Q: A tryptophan in a loop, with acidic residues close by, marks this binding site. What protein does it belong to?

A: The SUKH-4 immunity protein of a toxin-antitoxin system from Streptosporangiaceae, possibly just one domain of it. All structures and outcomes here are a model's predictions, plausible but unverified by experiment.

Q: The target sequence is: MTRATAQDFLWWEDFQSSLGISGFCFTLVAGLQPAEVLQRLAVNPDEPLQAEGYIEVGPAEGGSVIVEPAGYMGIMRDAVRPLSAGTVLASVHNNIDQHARFIYAADGKVITGLDPMFPDEPRWGAEPDRLLPDLEDLGLADEFDEDEEWQEPGEQFVEAALALAERCTGIRLTPEQVRGPLPYAASVAHLYEGRGGRPPALAC

The starting minibinder is: MRSAIEIYSSLEDEDPSREEYEELLEFVKKKAERQAEILSKKGYDTSSHTRFIKDAEGSFQRSSDDNFEEFLEVIDEYLSR

The two are predicted to dock like this:
Amino acid sequence: MTRATAQDFLWWEDFQSSLGISGFCFTLVAGLQPAEVLQRLAVNPDEPLQAEGYIEVGPAEGGSVIVEPAGYMGIMRDAVRPLSAGTVLASVHNNIDQHARFIYAADGKVITGLDPMFPDEPRWGAEPDRLLPDLEDLGLADEFDEDEEWQEPGEQFVEAALALAERCTGIRLTPEQVRGPLPYAASVAHLYEGRGGRPPALAC
Amino acid sequence: MRSAIEIYSSLEDEDPSREEYEELLEFVKKKAERQAEILSKKGYDTSSHTRFIKDAEGSFQRSSDDNFEEFLEVIDEYLSR
């Protein structure tokens, strides 16, 4: 089997008591090197690095990885659209309030968004069911049964979402990349300002 | 009938009915309750989720059939956390 599964990401268990509590966003961008990622995010290289909007960017086989401790830039329209222009992107996010989000975008458009913690919730995007075979294979397509009550989230929903991100982008996130530091650090505080200062609730 | 996610994303073909907005209310309340249960089992504070549920219910009750702007703003703020 060459397709990624949750078993390929069991190292995530080591981060459950840190990033798994405090929050994270991991964004994988196919076909772009880190310098192009930073350019598309309109990062000013002359501005001092600051804690607000802090991100790290590094190269990966097939593209780039963006790591955001406690951030959510990777699910914001103003980041997702330029980063996915001419390519594909996948973001995996959760935060301290337990808002979990997976975004798959291509060619400047969100294709599929979903909550990997609560896979019985409706999906969104231009093609909400595009990933359905992969979602079923990874345990992220739990269909609501009218007779069923509430279902608990799977213990490995992050691992499954990271596998889905690899299936979408061809890029595998590694524990070394999460632990960091990655070669590039920047601030995207400008993306958090104005009407876009919070993650888009749903469709980007 | 459109799903709560579709209603919130402002599909432009026609305005949602009050029944559709009520379905959105029930969806977001259920979501907040599930998130709060996870946090509560881990010993974390859930007062922000309880406050959201109260605000969502209140803004929905204050809405007339042709104006749900306050309600949608409350939902947007919560789902954008």
């Amino acid at each position: 089997m060459t397709r990624a599964t949750a078993q390929d990401f069991l190292w995530w268990e080591d981060f459950q008591s840190s990033l798994g509590i405090s929050g994270f966003c991991f964004t994988l961008v196919a076909g772009l090197q880190p310098a192009e990622v930073l350019q598309r995010l309109a990062v000013n290289p002359d501005e001092p690095l600051q804690a607000e909007g802090y991100i790290e960017v590094g190269p990966a086989e097939g593209g780039s990885v963006i790591v955001e401790p406690a951030g959510y830039m990777g699910i914001m329209r103003d980041a997702v659209r330029p980063l996915s222009a001419g390519t594909v992107l996948a973001s995996v996010h959760n935060n301290i309030d337990q808002h979990a989000r997976f975004i798959y975008a291509a060619d400047g458009k969100v294709i599929t968004g979903l909550d990997p913690m609560f896979p019985d919730e409706p999906r969104w995007g231009a093609e909400p069911d595009r990933l359905l075979p992969d979602l079923e294979d990874l345990g992220l397509a739990d269909e609501f049964d009218e007779d069923e009550e509430w279902q608990e989230p799977g213990e490995q929903f992050v691992e499954a979402a990271l596998a889905l991100a690899e299936r979408c982008t061809g890029i595998r996130l590694t524990p070394e990349q999460v632990r960091g530091p990655l070669p590039y650090a920047a601030s995207v505080a400008h993306l958090y300002e104005g009407r876009g200062g919070r993650p888009p609730a749903l469709a980007c | 009938m459109r799903s709560a996610i579709e209603i919130y994303s402002s599909l432009e073909d026609e305005d949602p009915s009050r029944e559709e907005y009520e379905e959105l209310l029930e969806f977001v309340k259920k979501k907040a309750e599930r998130q709060a249960e996870i946090l509560s089992k881990k010993g974390y504070d859930t007062s922000s989720h309880t406050r959201f549920i109260k605000d969502a219910e209140g803004s929905f009750q204050r809405s007339s059939d042709d104006n749900f702007e306050e309600f949608l703003e409350v939902i947007d703020e919560y789902l954008s956390r």

Every mutation is in the binder, and each variant is compared with the template, the best design so far. Phe27, in helix 2, rests against the target's Glu121. In which direction does Phe27→Leu push predicted binding?

A: Nowhere; it stays about level. Leucine makes no steady target contact, so the ring's packing seems dispensable.

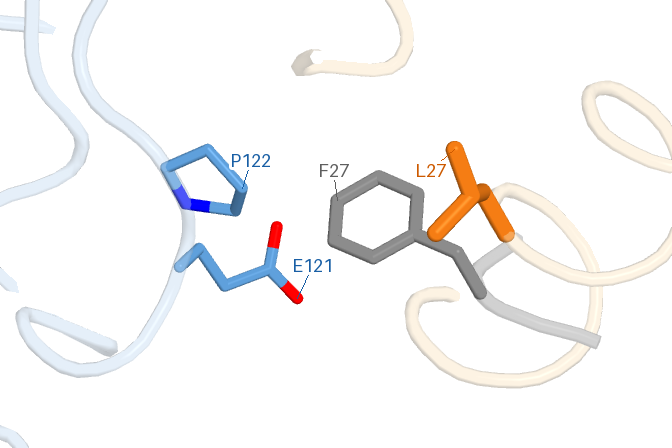
Phe27→Leu near the target's Glu121 and Pro122, with the old side chain gray, the new one orange and target residues blue. Each close-up shows one of several predicted models, with close polar atoms joined by dashes; the discussion ignores those that don't recur across predictions.

Q: Arg34, also in helix 2, packs on the target's Phe118 and Trp150, forms salt bridges with Asp120 and Glu121, and hydrogen-bonds to Gln151's backbone. Would Arg34→Gln be a predicted upgrade?

A: No, a large downgrade. Only the Phe118 contact survives. Shorter and neutral, glutamine probably cannot satisfy the acidic residues while lying against the rings.

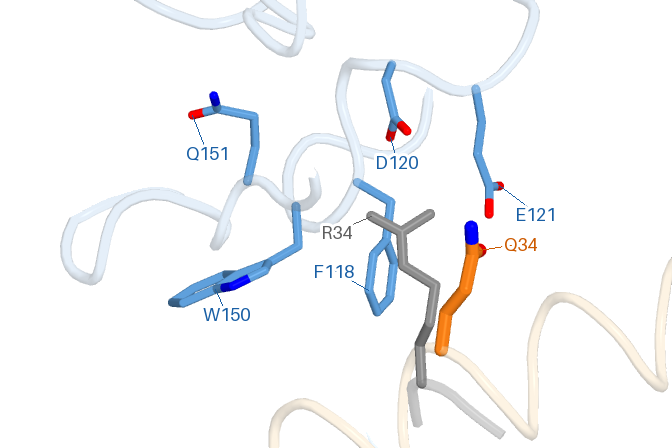
Arg34→Gln with the target's Phe118, Asp120, Glu121, Trp150 and Gln151.

Q: Ile5 touches the target's Pro122, Trp124 and Leu202; Lys31 pairs with its Asp115 and Glu121; Gln35 and His49 hydrogen-bond to its Gln98 and Asp97 backbones, respectively. Is a variant with Ile5→Tyr, Lys31→Arg, Gln35→Asn and His49→Tyr predicted to bind worse?

A: Yes, far worse. No reliable binding arrangement emerges, and the blame cannot be assigned to one mutation.

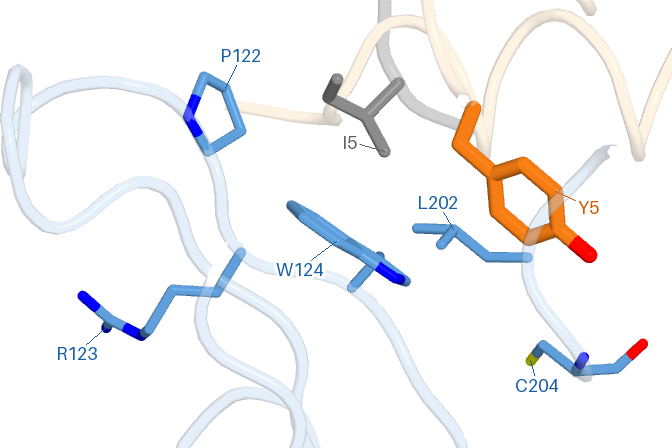
Ile5→Tyr with the target's Pro122, Trp124 and Leu202.

Q: Ser80, in the binder's tail, leans on the target's Arg198. How does Ser80→Tyr alter modelled recognition?

A: It is essentially unchanged. The ring reaches the target's Tyr72, Pro199 and Leu202, but helix 1 gives up some packing, perhaps cancelling the gain.

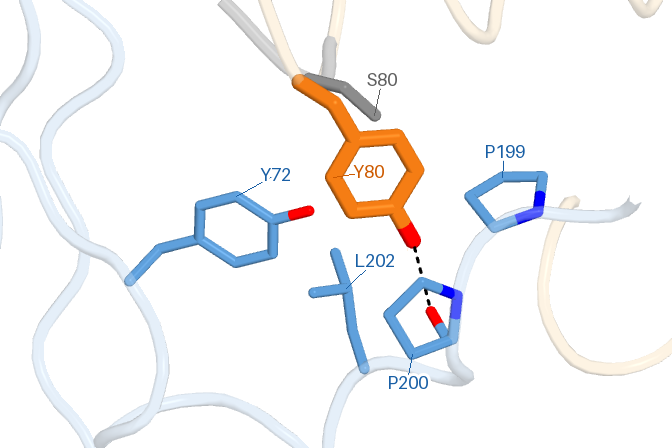
Ser80→Tyr near the target's Tyr72, Pro199 and Leu202, with the old binder laid onto the new pose.

Q: Gln35 and Leu39 touch the target's Gln98, Glu37 lies on its Trp150 near the like-charged Glu152, and His49 meets its Asp97. Where do Gln35→Phe, Glu37→Gln, Leu39→Phe and His49→Arg push predicted binding?

A: Sharply downward. The binder shifts, and Phe39 packs on the target's Met117 and Pro153. Arg49 keeps hold of Asp97, but Phe35 cannot reproduce glutamine's hydrogen bonds. That loss or the added bulk may contribute, though neither is isolated.

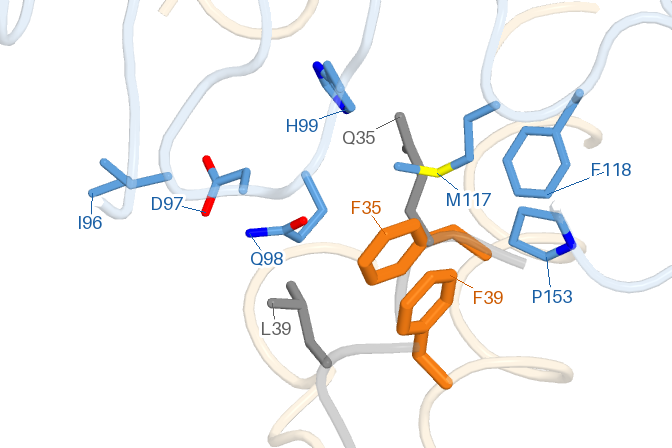
Gln35→Phe and Leu39→Phe with the target's Gln98, Met117, Phe118 and Pro153.

Q: Suppose someone combines Lys30→Leu, Arg34→His, Glu77→His and Arg81→Gln. Lys30 has no steady partner, Arg34 holds the acidic and aromatic patch, Glu77 grazes the target's Arg198, and Arg81's backbone bonds to its Asn95. Is that an expected upgrade?

A: No, a steep downgrade, with no trustworthy pose. Losing Arg34 is a plausible cause, given the glutamine result, but the other mutations may matter too.

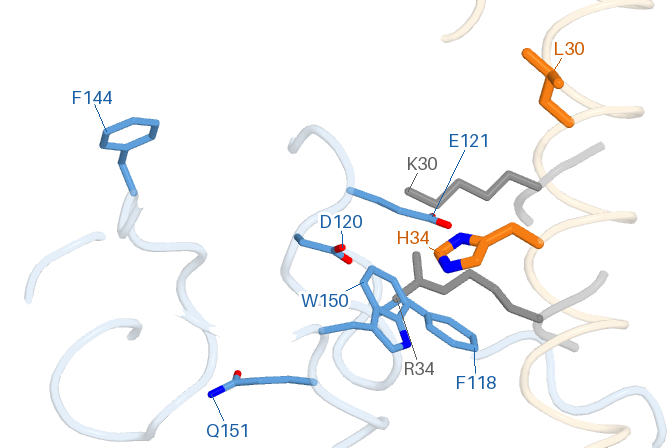
Arg34→His and Lys30→Leu with the target's Phe118, Asp120, Glu121 and Trp150.

Q: Ile5 and Tyr8 both touch the target's Leu202, Lys31 pairs with its Asp115 and Glu121, and Ser80 meets its Arg198. Is predicted binding worse with Ile5→Tyr, Tyr8→Val, Lys31→His and Ser80→Gln?

A: Yes, much worse. The model cannot place the binder with confidence. Separate parts of the interface change at once, so the cause is unresolved.

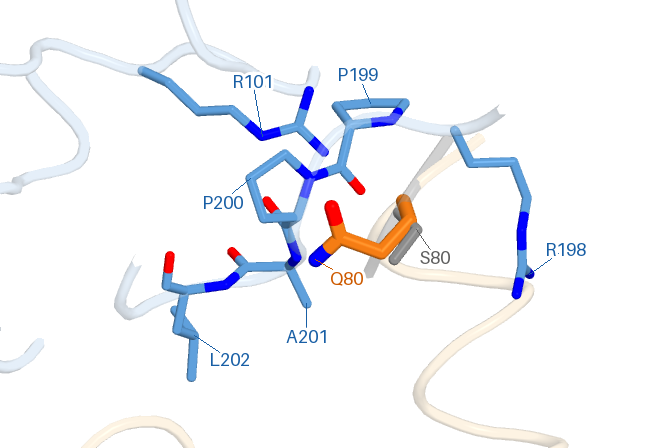
Ser80→Gln near the target's Arg198 and Leu202, with the variant laid onto the earlier design's pose.

Q: Lys42 only brushes the target's Ile21. How does Lys42→Phe alter computed recognition?

A: It worsens greatly, and no dependable pose remains. So faint a contact does not explain this.

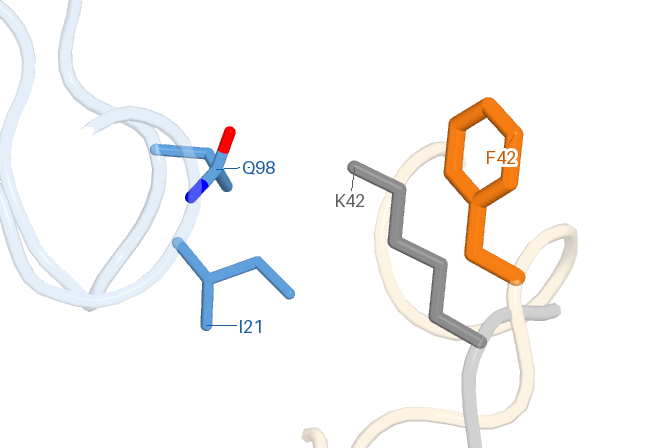
Lys42→Phe with the target's Ile21 and Gln98.

Q: Back at Ser80, beside the target's Arg198, which way does Ser80→Ala push predicted binding?

A: Strongly upward, and this becomes the template. Ala80 packs on the target's Pro199 and its backbone hydrogen-bonds to Tyr72, while the binder's Arg81 settles against the target's His99. A compact side chain may let the tail sit close, although size alone cannot explain the advantage over serine.

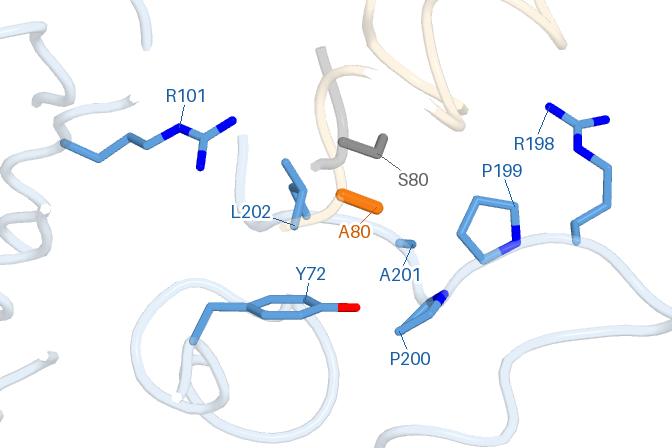
Ser80→Ala with the target's Tyr72, Arg198 and Pro199.

Q: In this template, Ile5, Ser9 and Glu73 lack steady target contacts, while Ala80 meets the target's Tyr72 and Pro199. Would Ile5→Pro, Ser9→Ala, Glu73→Asp and Ala80→Thr be a predicted upgrade?

A: Yes, an upgrade, and all four carry forward into the new template. Pro5 packs on the target's Pro122 and Trp124, Ala9's backbone bonds to its Arg77, and Asp73 stays unengaged. Thr80 retains the Tyr72 bond and packs on the target's Tyr72, Leu202 and Ala203. Proline suits both a helix start and an aromatic neighbour, but no single mutation can take the credit.

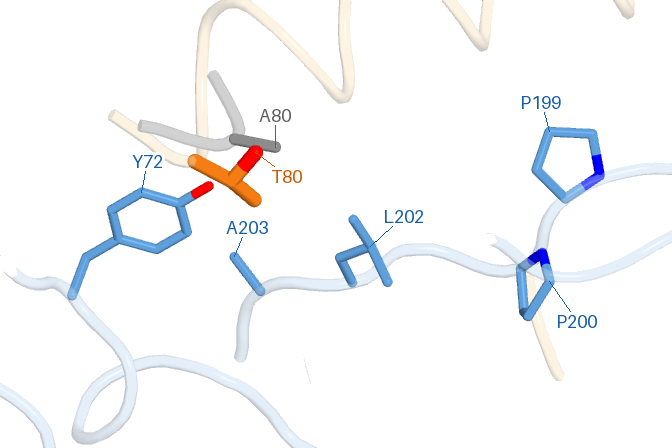
Ala80→Thr with the target's Tyr72, Pro199, Leu202 and Ala203.

Q: Asp15 sits in a binder loop with no steady target contact. Is Asp15→Thr predicted to bind worse?

A: No, it is about equivalent. Threonine finds no partner either, and some helix 1 hydrogen bonds to the target lapse without evident cost. The template stands.

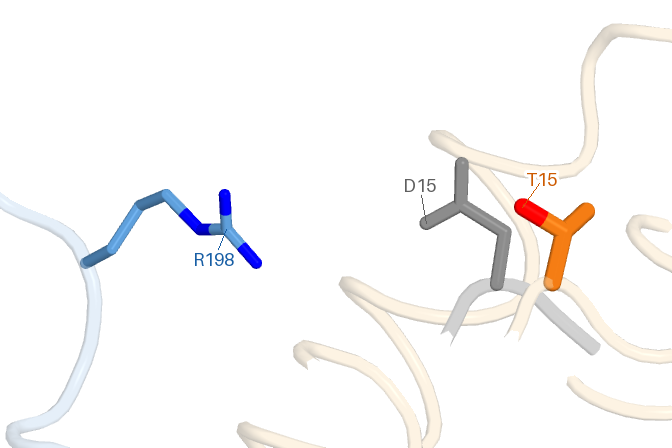
Asp15→Thr with the target's Arg198.

Q: Ser48 and Leu72 skim the target's Asp97 and Arg198, respectively, Glu69 has no steady contact, and Leu79's backbone bonds to the target's Arg101. How do Ser48→Trp, Glu69→Thr, Leu72→Asp and Leu79→Gln alter modelled recognition?

A: It worsens. Gln79 keeps the bond and touches the target's Leu202, while the others add nothing steady. Replacing leucines with polar residues might unsettle helix 4, but the contacts give no clear cause.

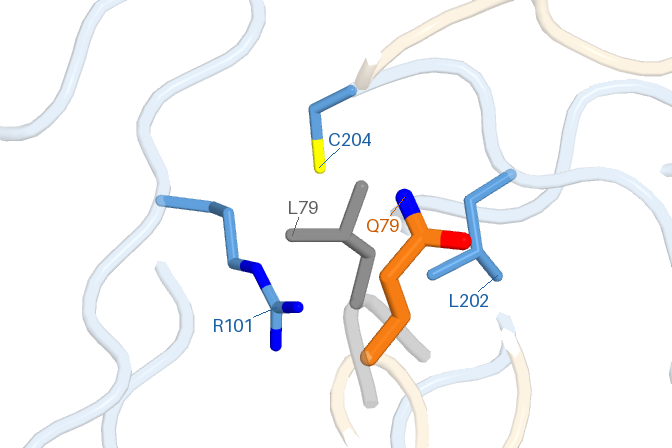
Leu79→Gln with the target's Arg101, Leu202 and Cys204.

Q: Lys42 now lightly touches the target's Gln98. In which direction does Lys42→Asn push expected binding?

A: Far downward. Asparagine has no steady contact, and the binder's Ile38 and Tyr44 lose packing on the target's Gln98 and Ile96. Since phenylalanine also fares badly, lysine's charge or flexibility may support this region indirectly.

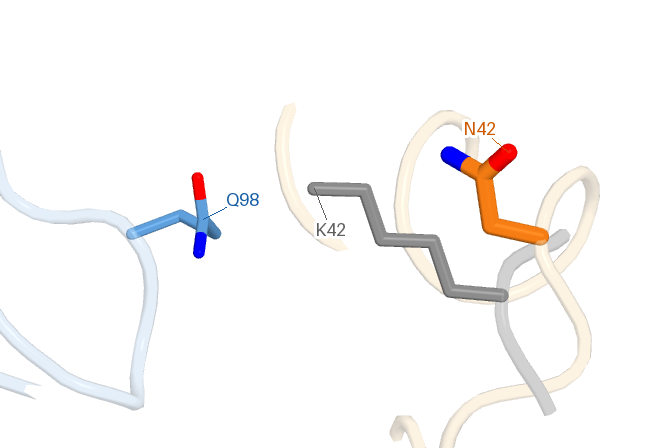
Lys42→Asn with the target's Gln98.

Q: Tyr8 packs and hydrogen-bonds along the target's Ala201 to Ala203, Pro16 has no steady contact, Lys31 pairs with the target's Asp115 and Glu121, and Tyr78 rests on its His99. Would Tyr8→Asn, Pro16→Asp, Lys31→Glu and Tyr78→Ala be a predicted upgrade?

A: No, a severe downgrade, leaving no convincing pose. Glu31 would face like charges, and aromatic packing is removed; either could contribute.

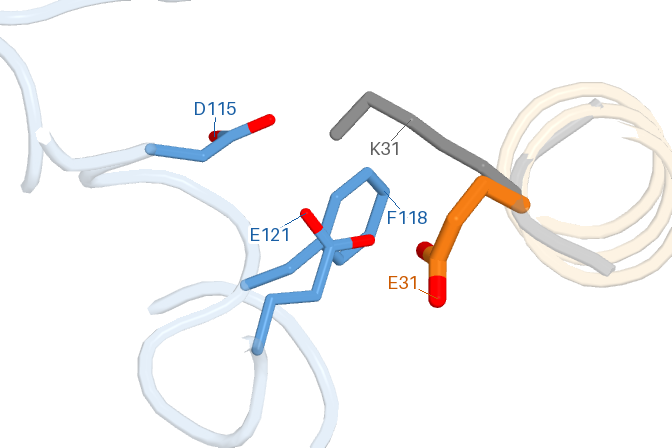
Lys31→Glu near the target's Asp115, Phe118 and Glu121, with the variant laid onto the earlier design's pose.

Q: Lys31 and Arg34 hold the target's acidic patch, Asp76 grazes its Pro200 to Leu202, and Tyr78 touches its His99. Is the variant with Lys31→Arg, Arg34→Lys, Asp76→Glu and Tyr78→Phe predicted to bind worse?

A: Yes, far worse, and the pose moves. Arg31 and Phe78 keep their partners, while Glu76 has none. Lys34 turns to the target's Glu152, abandoning Asp120, Glu121 and Trp150. Charge alone may be insufficient there, though the companion mutations cloud that inference.

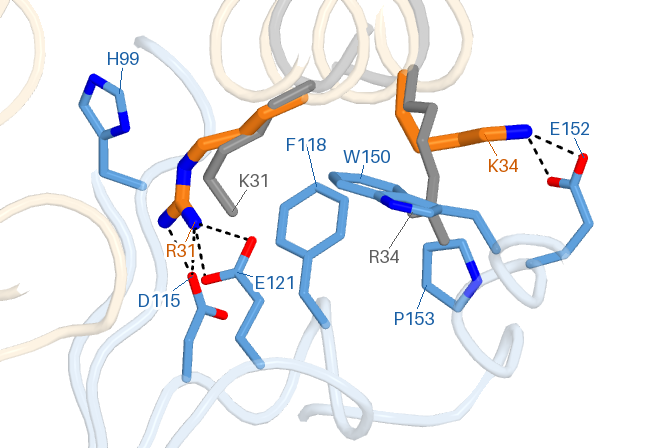
Arg34→Lys and Lys31→Arg near the target's Asp115, Glu121, Trp150 and Glu152, with the old binder laid onto the new pose.

Q: Arg34 spans the target's Phe118, Trp150, Asp120 and Glu121. How does Arg34→Ala alone alter predicted recognition?

A: It worsens greatly. Alanine still touches the rings but forms no salt bridges, suggesting that arginine's long reach and charged tip are what count.

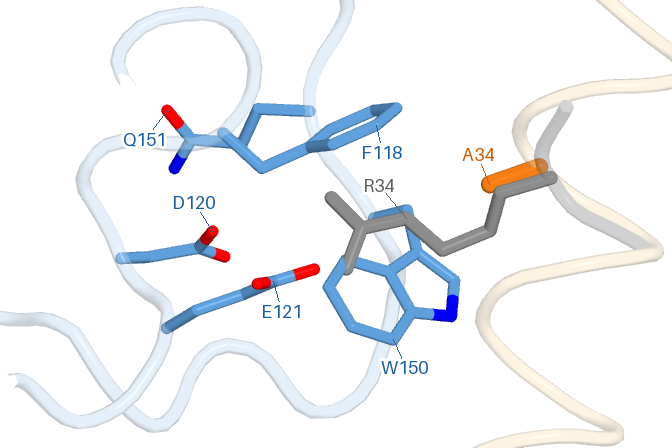
Arg34→Ala with the target's Phe118, Asp120, Glu121 and Trp150.

Q: Asp76, in helix 4, makes only glancing contact with the target's Pro200, Ala201 and Leu202. Which way does Asp76→Leu push computed binding?

A: Downward. Leucine packs on the target's Pro199 and Leu202, but the binder shifts and its amino end loses contacts with the target's Pro122, Trp124 and Gly125. The local gain probably costs more elsewhere.

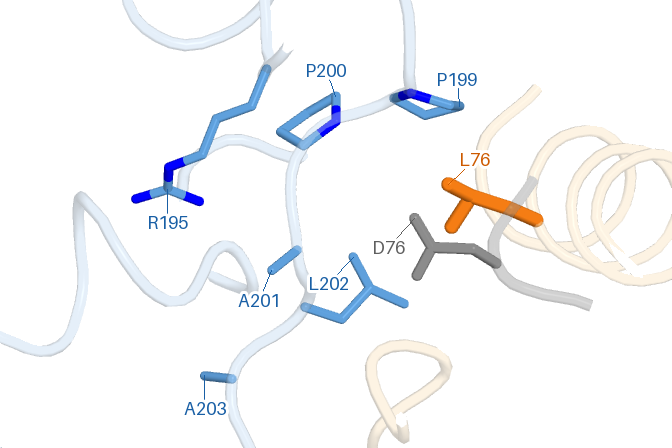
Asp76→Leu with the target's Pro199, Pro200, Ala201 and Leu202.

Q: Which design comes out best overall?

A: The one with Ile5→Pro, Ser9→Ala, Glu73→Asp and Ser80→Thr, reached by way of Ala80. It is predicted to bind far better than the start, with a confidently modelled interface. Its sequence is: MRSAPEIYASLEDEDPSREEYEELLEFVKKKAERQAEILSKKGYDTSSHTRFIKDAEGSFQRSSDDNFEEFLDVIDEYLTR

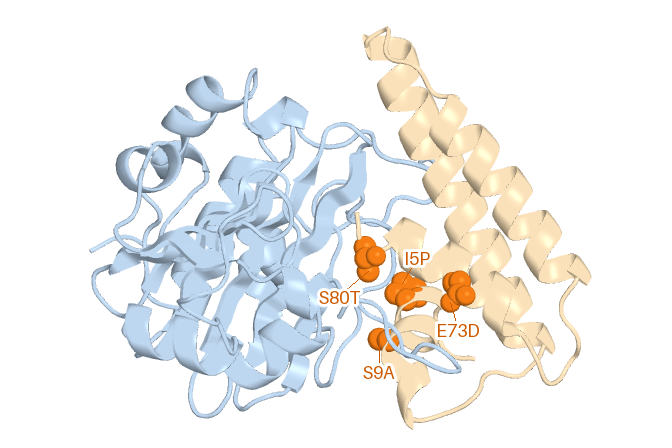
The whole final complex, with the target pale blue, the binder pale orange and side chains that differ from the start as orange spheres.

Q: What does this target want from a binder?

A: The predictions favor arginine at binder position 34, reaching the target's Asp120 and Glu121 while packing on Phe118 and Trp150. They also favor keeping Lys42, for unclear reasons, and alanine or threonine at 80, with the backbone bonded to the target's Tyr72.

Less certainly, since none changes alone, they favor binder Lys31 against the acidic patch, polar Gln35 and His49 by the target's Gln98 and Asp97, Pro5 against its Trp124, and aromatic Tyr8 and Tyr78 by its Ala201 and His99. Binder Ile38 and Leu39 supply nonpolar packing, while positions 15 and 27 look tolerant.

The predictions argue against replacing Arg34 or Lys42, even when the contact looks faint, and against adding nonpolar bulk, as at 76, that shifts the binder off its existing contacts.